# Side-chain edits in a minibinder against HesB

The target was the Fe-S cluster assembly protein HesB from Actinomycetes.

Target sequence: MLTLTENADAVVTTIVGREDASADAGLRIQTAEGQGPNGEARFAVHVVPSPEPADVVVEGPGSRVFLEDAAAEALSDKVLDAGVDDQGAVSFTILPQPA

Starting binder sequence: NKRRRRIRRKIRKVLKKLFKMIREIMGVDPKEGKKKGWPQIFAKPKSLEDTAIFGIDFAKLFLKRVPKGSKRYKKYLKFYKKLSKELLRLLKQQ

All structures and binding outcomes described here were predicted by computation, and none was measured.

## P45F/T51A

The binder's Pro45, in a loop, rested against target Gly88, while Thr51, in helix 2, grazed target Gln87 and Gly88. With phenylalanine and alanine in their places, the modelled interface deteriorated, and the starting sequence remained the working design. Phe45 found no partner beyond Gly88, and Ala51 only brushed Gln87. Elsewhere, binder Leu61 reached target Thr13, but binder Arg23 lost its hydrogen bond to the backbone of target Val84. Either edit could have been responsible.

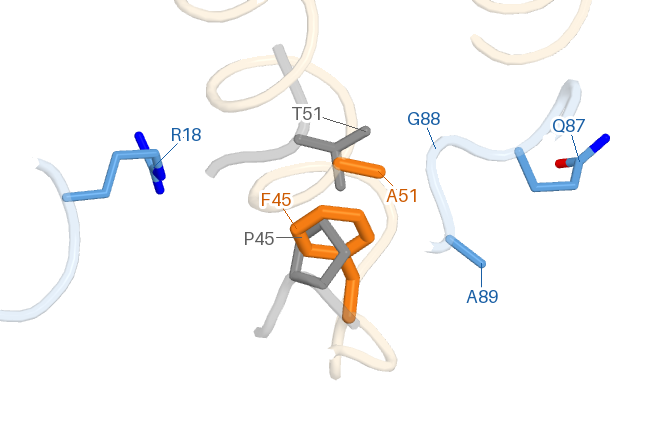
P45F/T51A near target Arg18, Gln87, Gly88 and Ala89, with old side chains gray, new ones orange and target residues blue. In every panel, a dashed line is a polar contact in that particular model; some don't hold up in repeat predictions, and the text doesn't count them.

## A43Y

Ala43, on the binder's strand, met the target only through a backbone hydrogen bond with Val90. The tyrosine variant outperformed the start in silico and became the working design. Tyr43 kept that bond, lay against target Ile15, Glu19 and Val90, and hydrogen-bonded to Glu19. Binder Leu61 also gained contact with target Thr13. The ring probably covered nonpolar surface between the target's helix and strand that alanine was too short to reach.

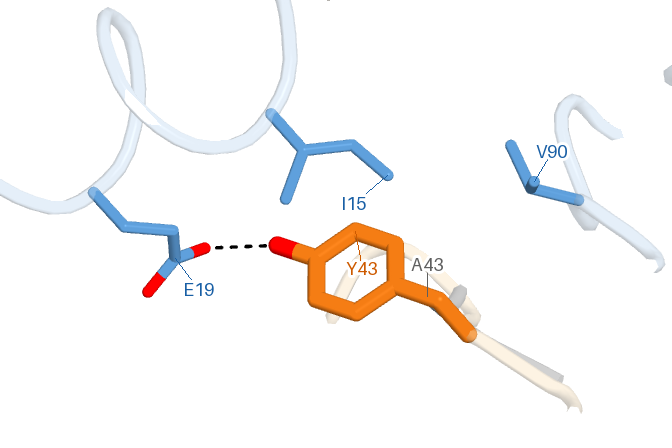
A43Y beside target Ile15, Glu19 and Val90.

## Q40R/Y43F

On the same binder strand, arginine replaced Gln40, which skimmed target Phe92, and phenylalanine replaced Tyr43, removing the hydroxyl bonded to target Glu19. The modelled interface was about as good as before, and neither edit was kept. Phe43 retained Ile15 and Val90 of the target but lost Glu19, while binder Asp57 formed a salt bridge with target Arg18. The hydroxyl appeared dispensable, although the accompanying changes could have masked a cost.

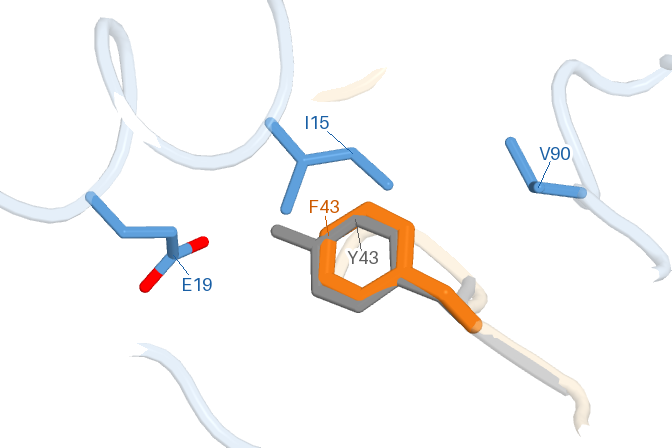
Y43F with target Ile15, Glu19 and Val90.

## Q40R

Binder Gln40, with its faint contact to target Phe92, was next changed to arginine alone. This design roughly matched the working design in silico, so glutamine stayed. Arg40 formed a backbone hydrogen bond with Phe92 and leaned on target Ile94. Neither interaction requires a positive charge, which may explain why arginine offered no advantage.

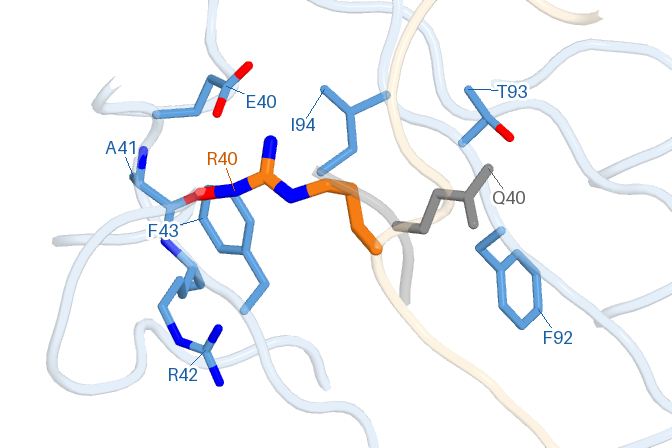
Q40R among target residues including Phe43, Phe92, Thr93 and Ile94.

## Y43I

Isoleucine was substituted for binder Tyr43, whose side chain touched target Ile15, Glu19 and Val90. Predicted performance held steady, and tyrosine was retained. Ile43 preserved the backbone bond to Val90, but its side chain met target Val45 and Phe92 instead. Taken with the alanine and phenylalanine variants, this suggested that the site favored hydrophobic bulk without requiring a ring or a bond to Glu19.

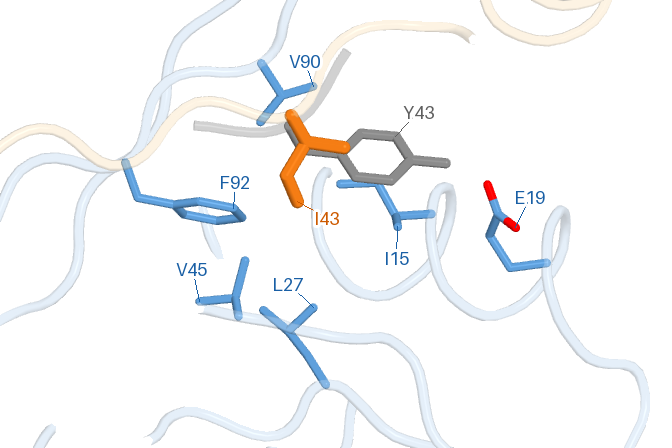
Y43I surrounded by target Ile15, Glu19, Leu27, Val45, Val90 and Phe92.

## M26I/L61F

Met26, in binder helix 1, touched target Asn7 and Gly83 and hydrogen-bonded to Asn7 through its backbone. Leu61, in helix 2, sat against target Ala10 and Thr13. Changed to isoleucine and phenylalanine, they gave a design that underperformed in silico and was dropped. Ile26 still touched Asn7 but lost the hydrogen bond and Gly83, whereas Phe61 had the same partners as leucine. Branched isoleucine may have fitted less well than flexible methionine, but crowding by the new ring was also possible.

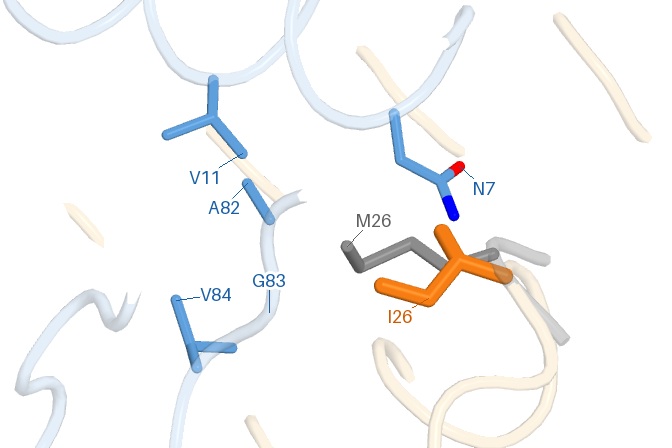
M26I near target Asn7, Val11, Ala82, Gly83 and Val84.

## F42S

Phe42, on the binder's strand, made only glancing contact with target Val45 and Val90. Shrinking it to serine neither improved nor worsened the modelled interface appreciably, and the edit was not carried forward. Ser42 stayed marginally in touch with Val90. Side chains alternate between the faces of a strand, so this one probably pointed away from the surface occupied by its neighbors.

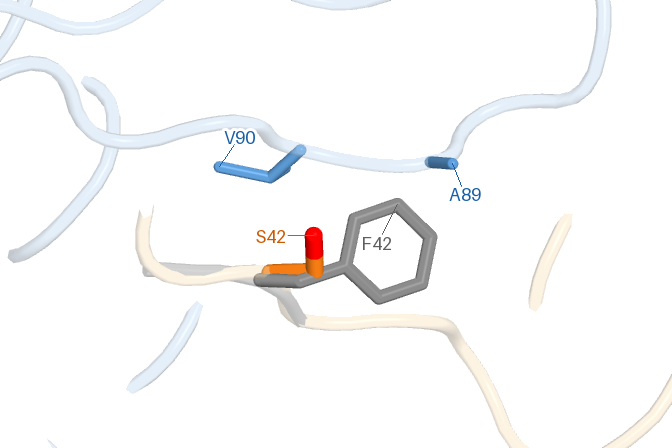
F42S alongside target Ala89 and Val90.

## F62L

In binder helix 2, leucine replaced Phe62, which lay against Asn7 and Ala10 of the target's helix. The modelled interface improved greatly, and this became the working design. Leu62 only grazed Ala10. Binder Arg65 exchanged its salt bridge with target Glu6 for a hydrogen bond to that residue's backbone, while binder Pro45 and Phe58 lost contact with target Gly88 and Val84, respectively. These contacts did not explain so large a gain. Possibly the smaller side chain let the helices settle together with less strain.

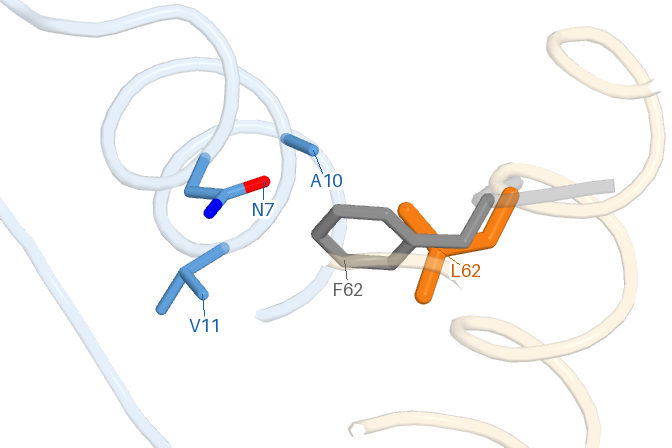
F62L facing target Asn7, Ala10 and Val11.

## I22L/K36R

Two conservative edits altered binder Ile22, in helix 1 and just within reach of target Val84, and Lys36, a loop residue resting on target Leu95. The design came out level with the working design in silico and was set aside. Leu22 had no lasting target contact, and Arg36 kept Leu95. Both swaps preserved side-chain character, which probably accounted for the tolerance.

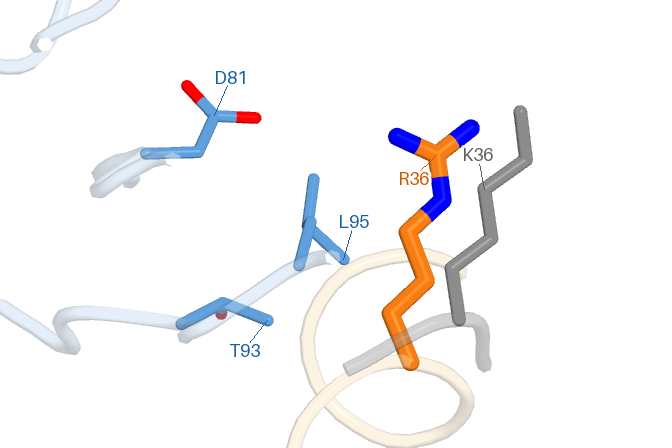
K36R near target Asp81, Thr93 and Leu95.

## R65V

Arg65, in binder helix 2, lay along target Glu6 and hydrogen-bonded to its backbone and to target Asn7. On replacement with valine, the modelled interface deteriorated, so arginine was kept. Val65 made no persistent contact with the target. This polar end of the target's helix appeared to need a long hydrogen-bond donor, and valine's side chain offered neither reach nor polarity.

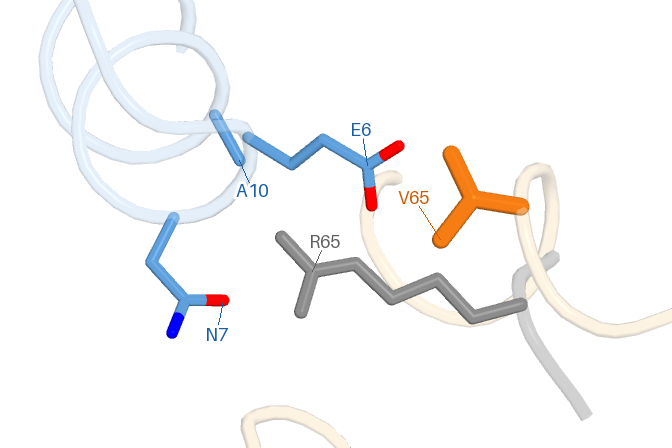
R65V opposite target Glu6, Asn7 and Ala10.

## P39V

Pro39, in the loop just before the binder's strand, lightly touched target Phe92 and Thr93. Valine there made no clear difference in silico and was not adopted. Val39 nevertheless contacted target Glu40, Ala41, Phe43 and Ile94, and its backbone hydrogen-bonded to that of Ile94. The added contacts did not account for the flat result, though losing proline's rigidity might have offset them.

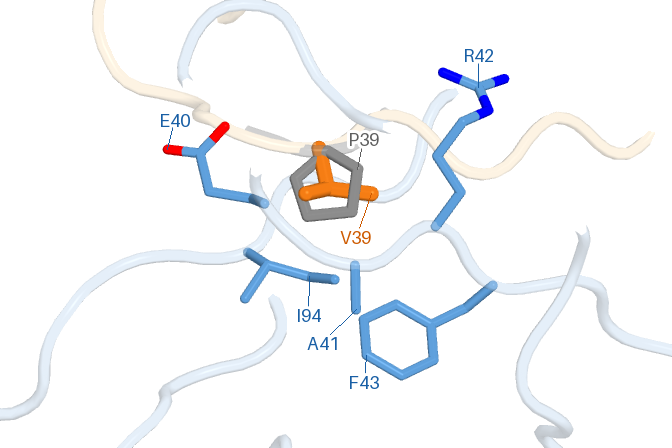
P39V with target Glu40, Ala41, Arg42, Phe43 and Ile94.

## L61I/L62G

Adjacent leucines in binder helix 2 became isoleucine and glycine. Leu61 had covered target Ala10 and Thr13, and Leu62 had skimmed Ala10. The design underperformed by a wide margin in silico and was discarded. Gly62 had no stable target contact, although Ile61 added target Thr14, and binder Trp38, Phe54 and Phe58 gained target Pro37, Ile15 and Val84, respectively. Glycine tends to destabilize helices and leave cavities, and isoleucine suits them less well than leucine. A weakened helix was therefore plausible, but neither edit was tested alone.

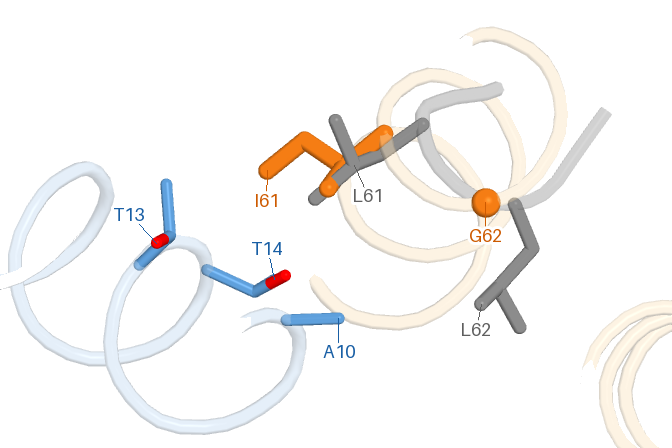
L61I/L62G beside target Ala10, Thr13 and Thr14.

## R23M

Arg23, in binder helix 1, touched target Val84, hydrogen-bonded to its backbone and formed a salt bridge with target Asp86. Methionine performed about equally in silico, leaving the working design unchanged. Met23 lay along target Val84, Asp85 and Asp86 without either polar bond. A long, flexible side chain seemed sufficient here, perhaps because an exposed salt bridge adds little in competition with water.

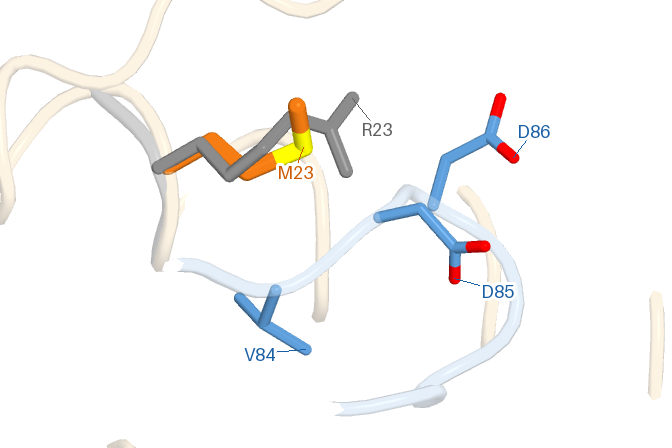
R23M next to target Val84, Asp85 and Asp86.

## Q40I

Gln40 of the binder's strand, by now in slight contact with target Phe92 and Thr93, was changed to isoleucine. The modelled interface fared much the same, and the edit was left out. Ile40 settled against target Phe43 and Ile94. Since polar, charged and hydrophobic residues all behaved similarly, this side chain probably contributed little to predicted binding.

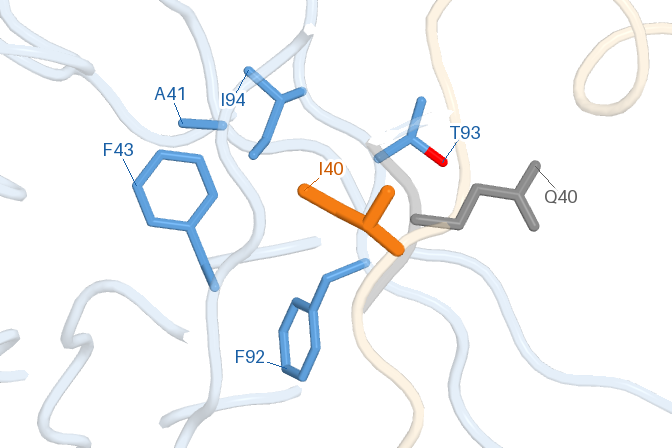
Q40I among target Ala41, Phe43, Phe92, Thr93 and Ile94.

## W38Y/F42T

Tyrosine replaced Trp38, a binder loop residue that touched and hydrogen-bonded to target Glu40. Threonine replaced strand residue Phe42, which then rested on target Ser91. Together they outperformed the working design in silico, and both were carried forward. Tyr38 lay against target Leu95 and Pro96, while Thr42 brushed target Val90 and Ser91. Binder Pro39 gained contact with target Glu40 and a backbone hydrogen bond with target Ile94, and binder Gln40 met target Thr93. Binder Tyr43 lost its packing against target Glu19 and Val90.

The gain may have reflected longer strand pairing, aided by the relocated ring or by threonine's preference for strands. Neither edit was isolated.

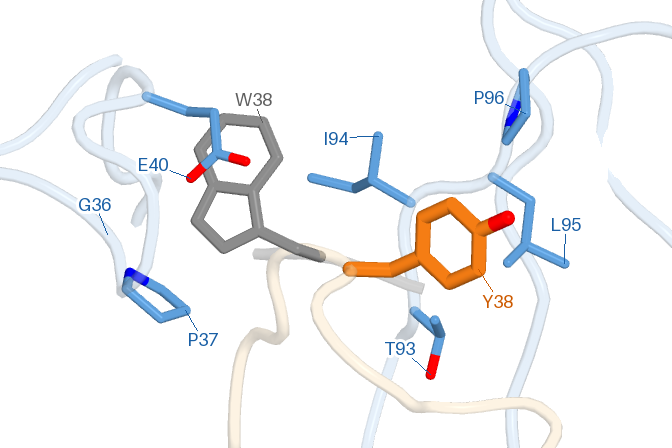
W38Y near target residues including Glu40, Ile94, Leu95 and Pro96.

## D50K/I53L

Two residues of binder helix 2 engaged target Arg18, Asp50 through a salt bridge and Ile53 through packing. Converting them to lysine and leucine left predicted performance essentially unchanged, and the pair was not kept. Lys50 lost steady contact with the target, while Leu53 remained against Arg18. Binder Arg23 lost its salt bridge with target Asp86 and a hydrogen bond to the backbone of target Asp85. Binder Phe19, Arg23 and Tyr43 gained packing with target Gln87, Asp85 and Val90, respectively. Either the salt bridges mattered little or the new packing may have compensated.

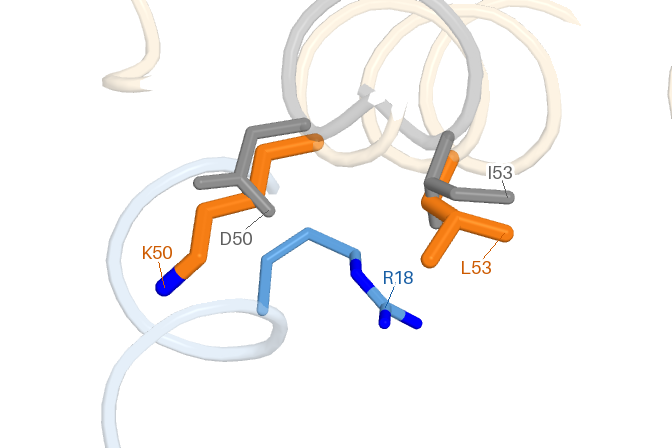
D50K/I53L beside target Arg18.

## The final design

The best design carried W38Y/F42T/A43Y/F62L. It far outperformed the start in silico, and its interface was predicted with confidence.

Final binder sequence: NKRRRRIRRKIRKVLKKLFKMIREIMGVDPKEGKKKGYPQITYKPKSLEDTAIFGIDFAKLLLKRVPKGSKRYKKYLKFYKKLSKELLRLLKQQ

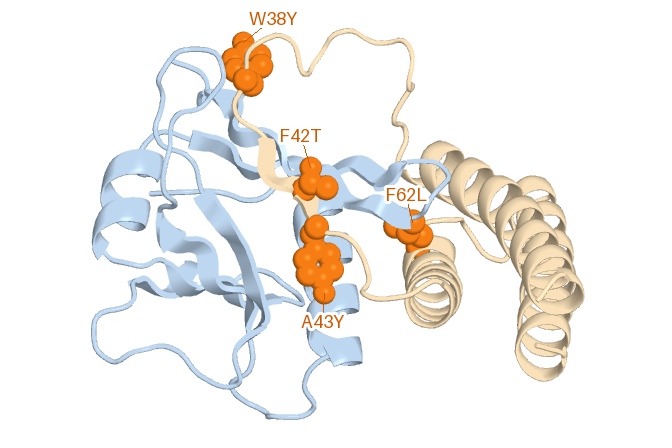
The final complex, with the target pale blue, the binder pale orange and side chains that differ from the start as orange spheres.

## What the predictions favored

The predictions favored a binder strand paired with the target's, with backbone bonds from binder Pro39, Ile41 and Tyr43 to target Ile94, Phe92 and Val90. Binder position 43 preferred a sizeable hydrophobic side chain to alanine, positions 39, 40 and 42 tolerated substitution, and Tyr38 with Thr42 helped as a pair.

Binder helix 2 covered target Ala10, Val11, Thr13 and Thr14 with Phe54, Phe58 and Leu61. It did best with leucine at 62 and a long hydrogen-bond donor, arginine, at 65. In binder helix 1, Phe19 and a long side chain at 23 covered target Val84 and Asp86, while Met26 met target Asn7. Binder Phe19, Ile41, Phe54 and Phe58 were never edited, so their importance was inferred from contacts alone.

The predictions disfavored phenylalanine at 62, valine at 65, and the pairs P45F/T51A, M26I/L61F and especially L61I/L62G. Extra contacts did not reliably help, and the salt bridges to target Arg18 and Asp86 appeared replaceable. Overall, the models favored continuous strand pairing, hydrophobic side chains sized to their sites, and hydrogen bonds to target Glu6 and Asn7.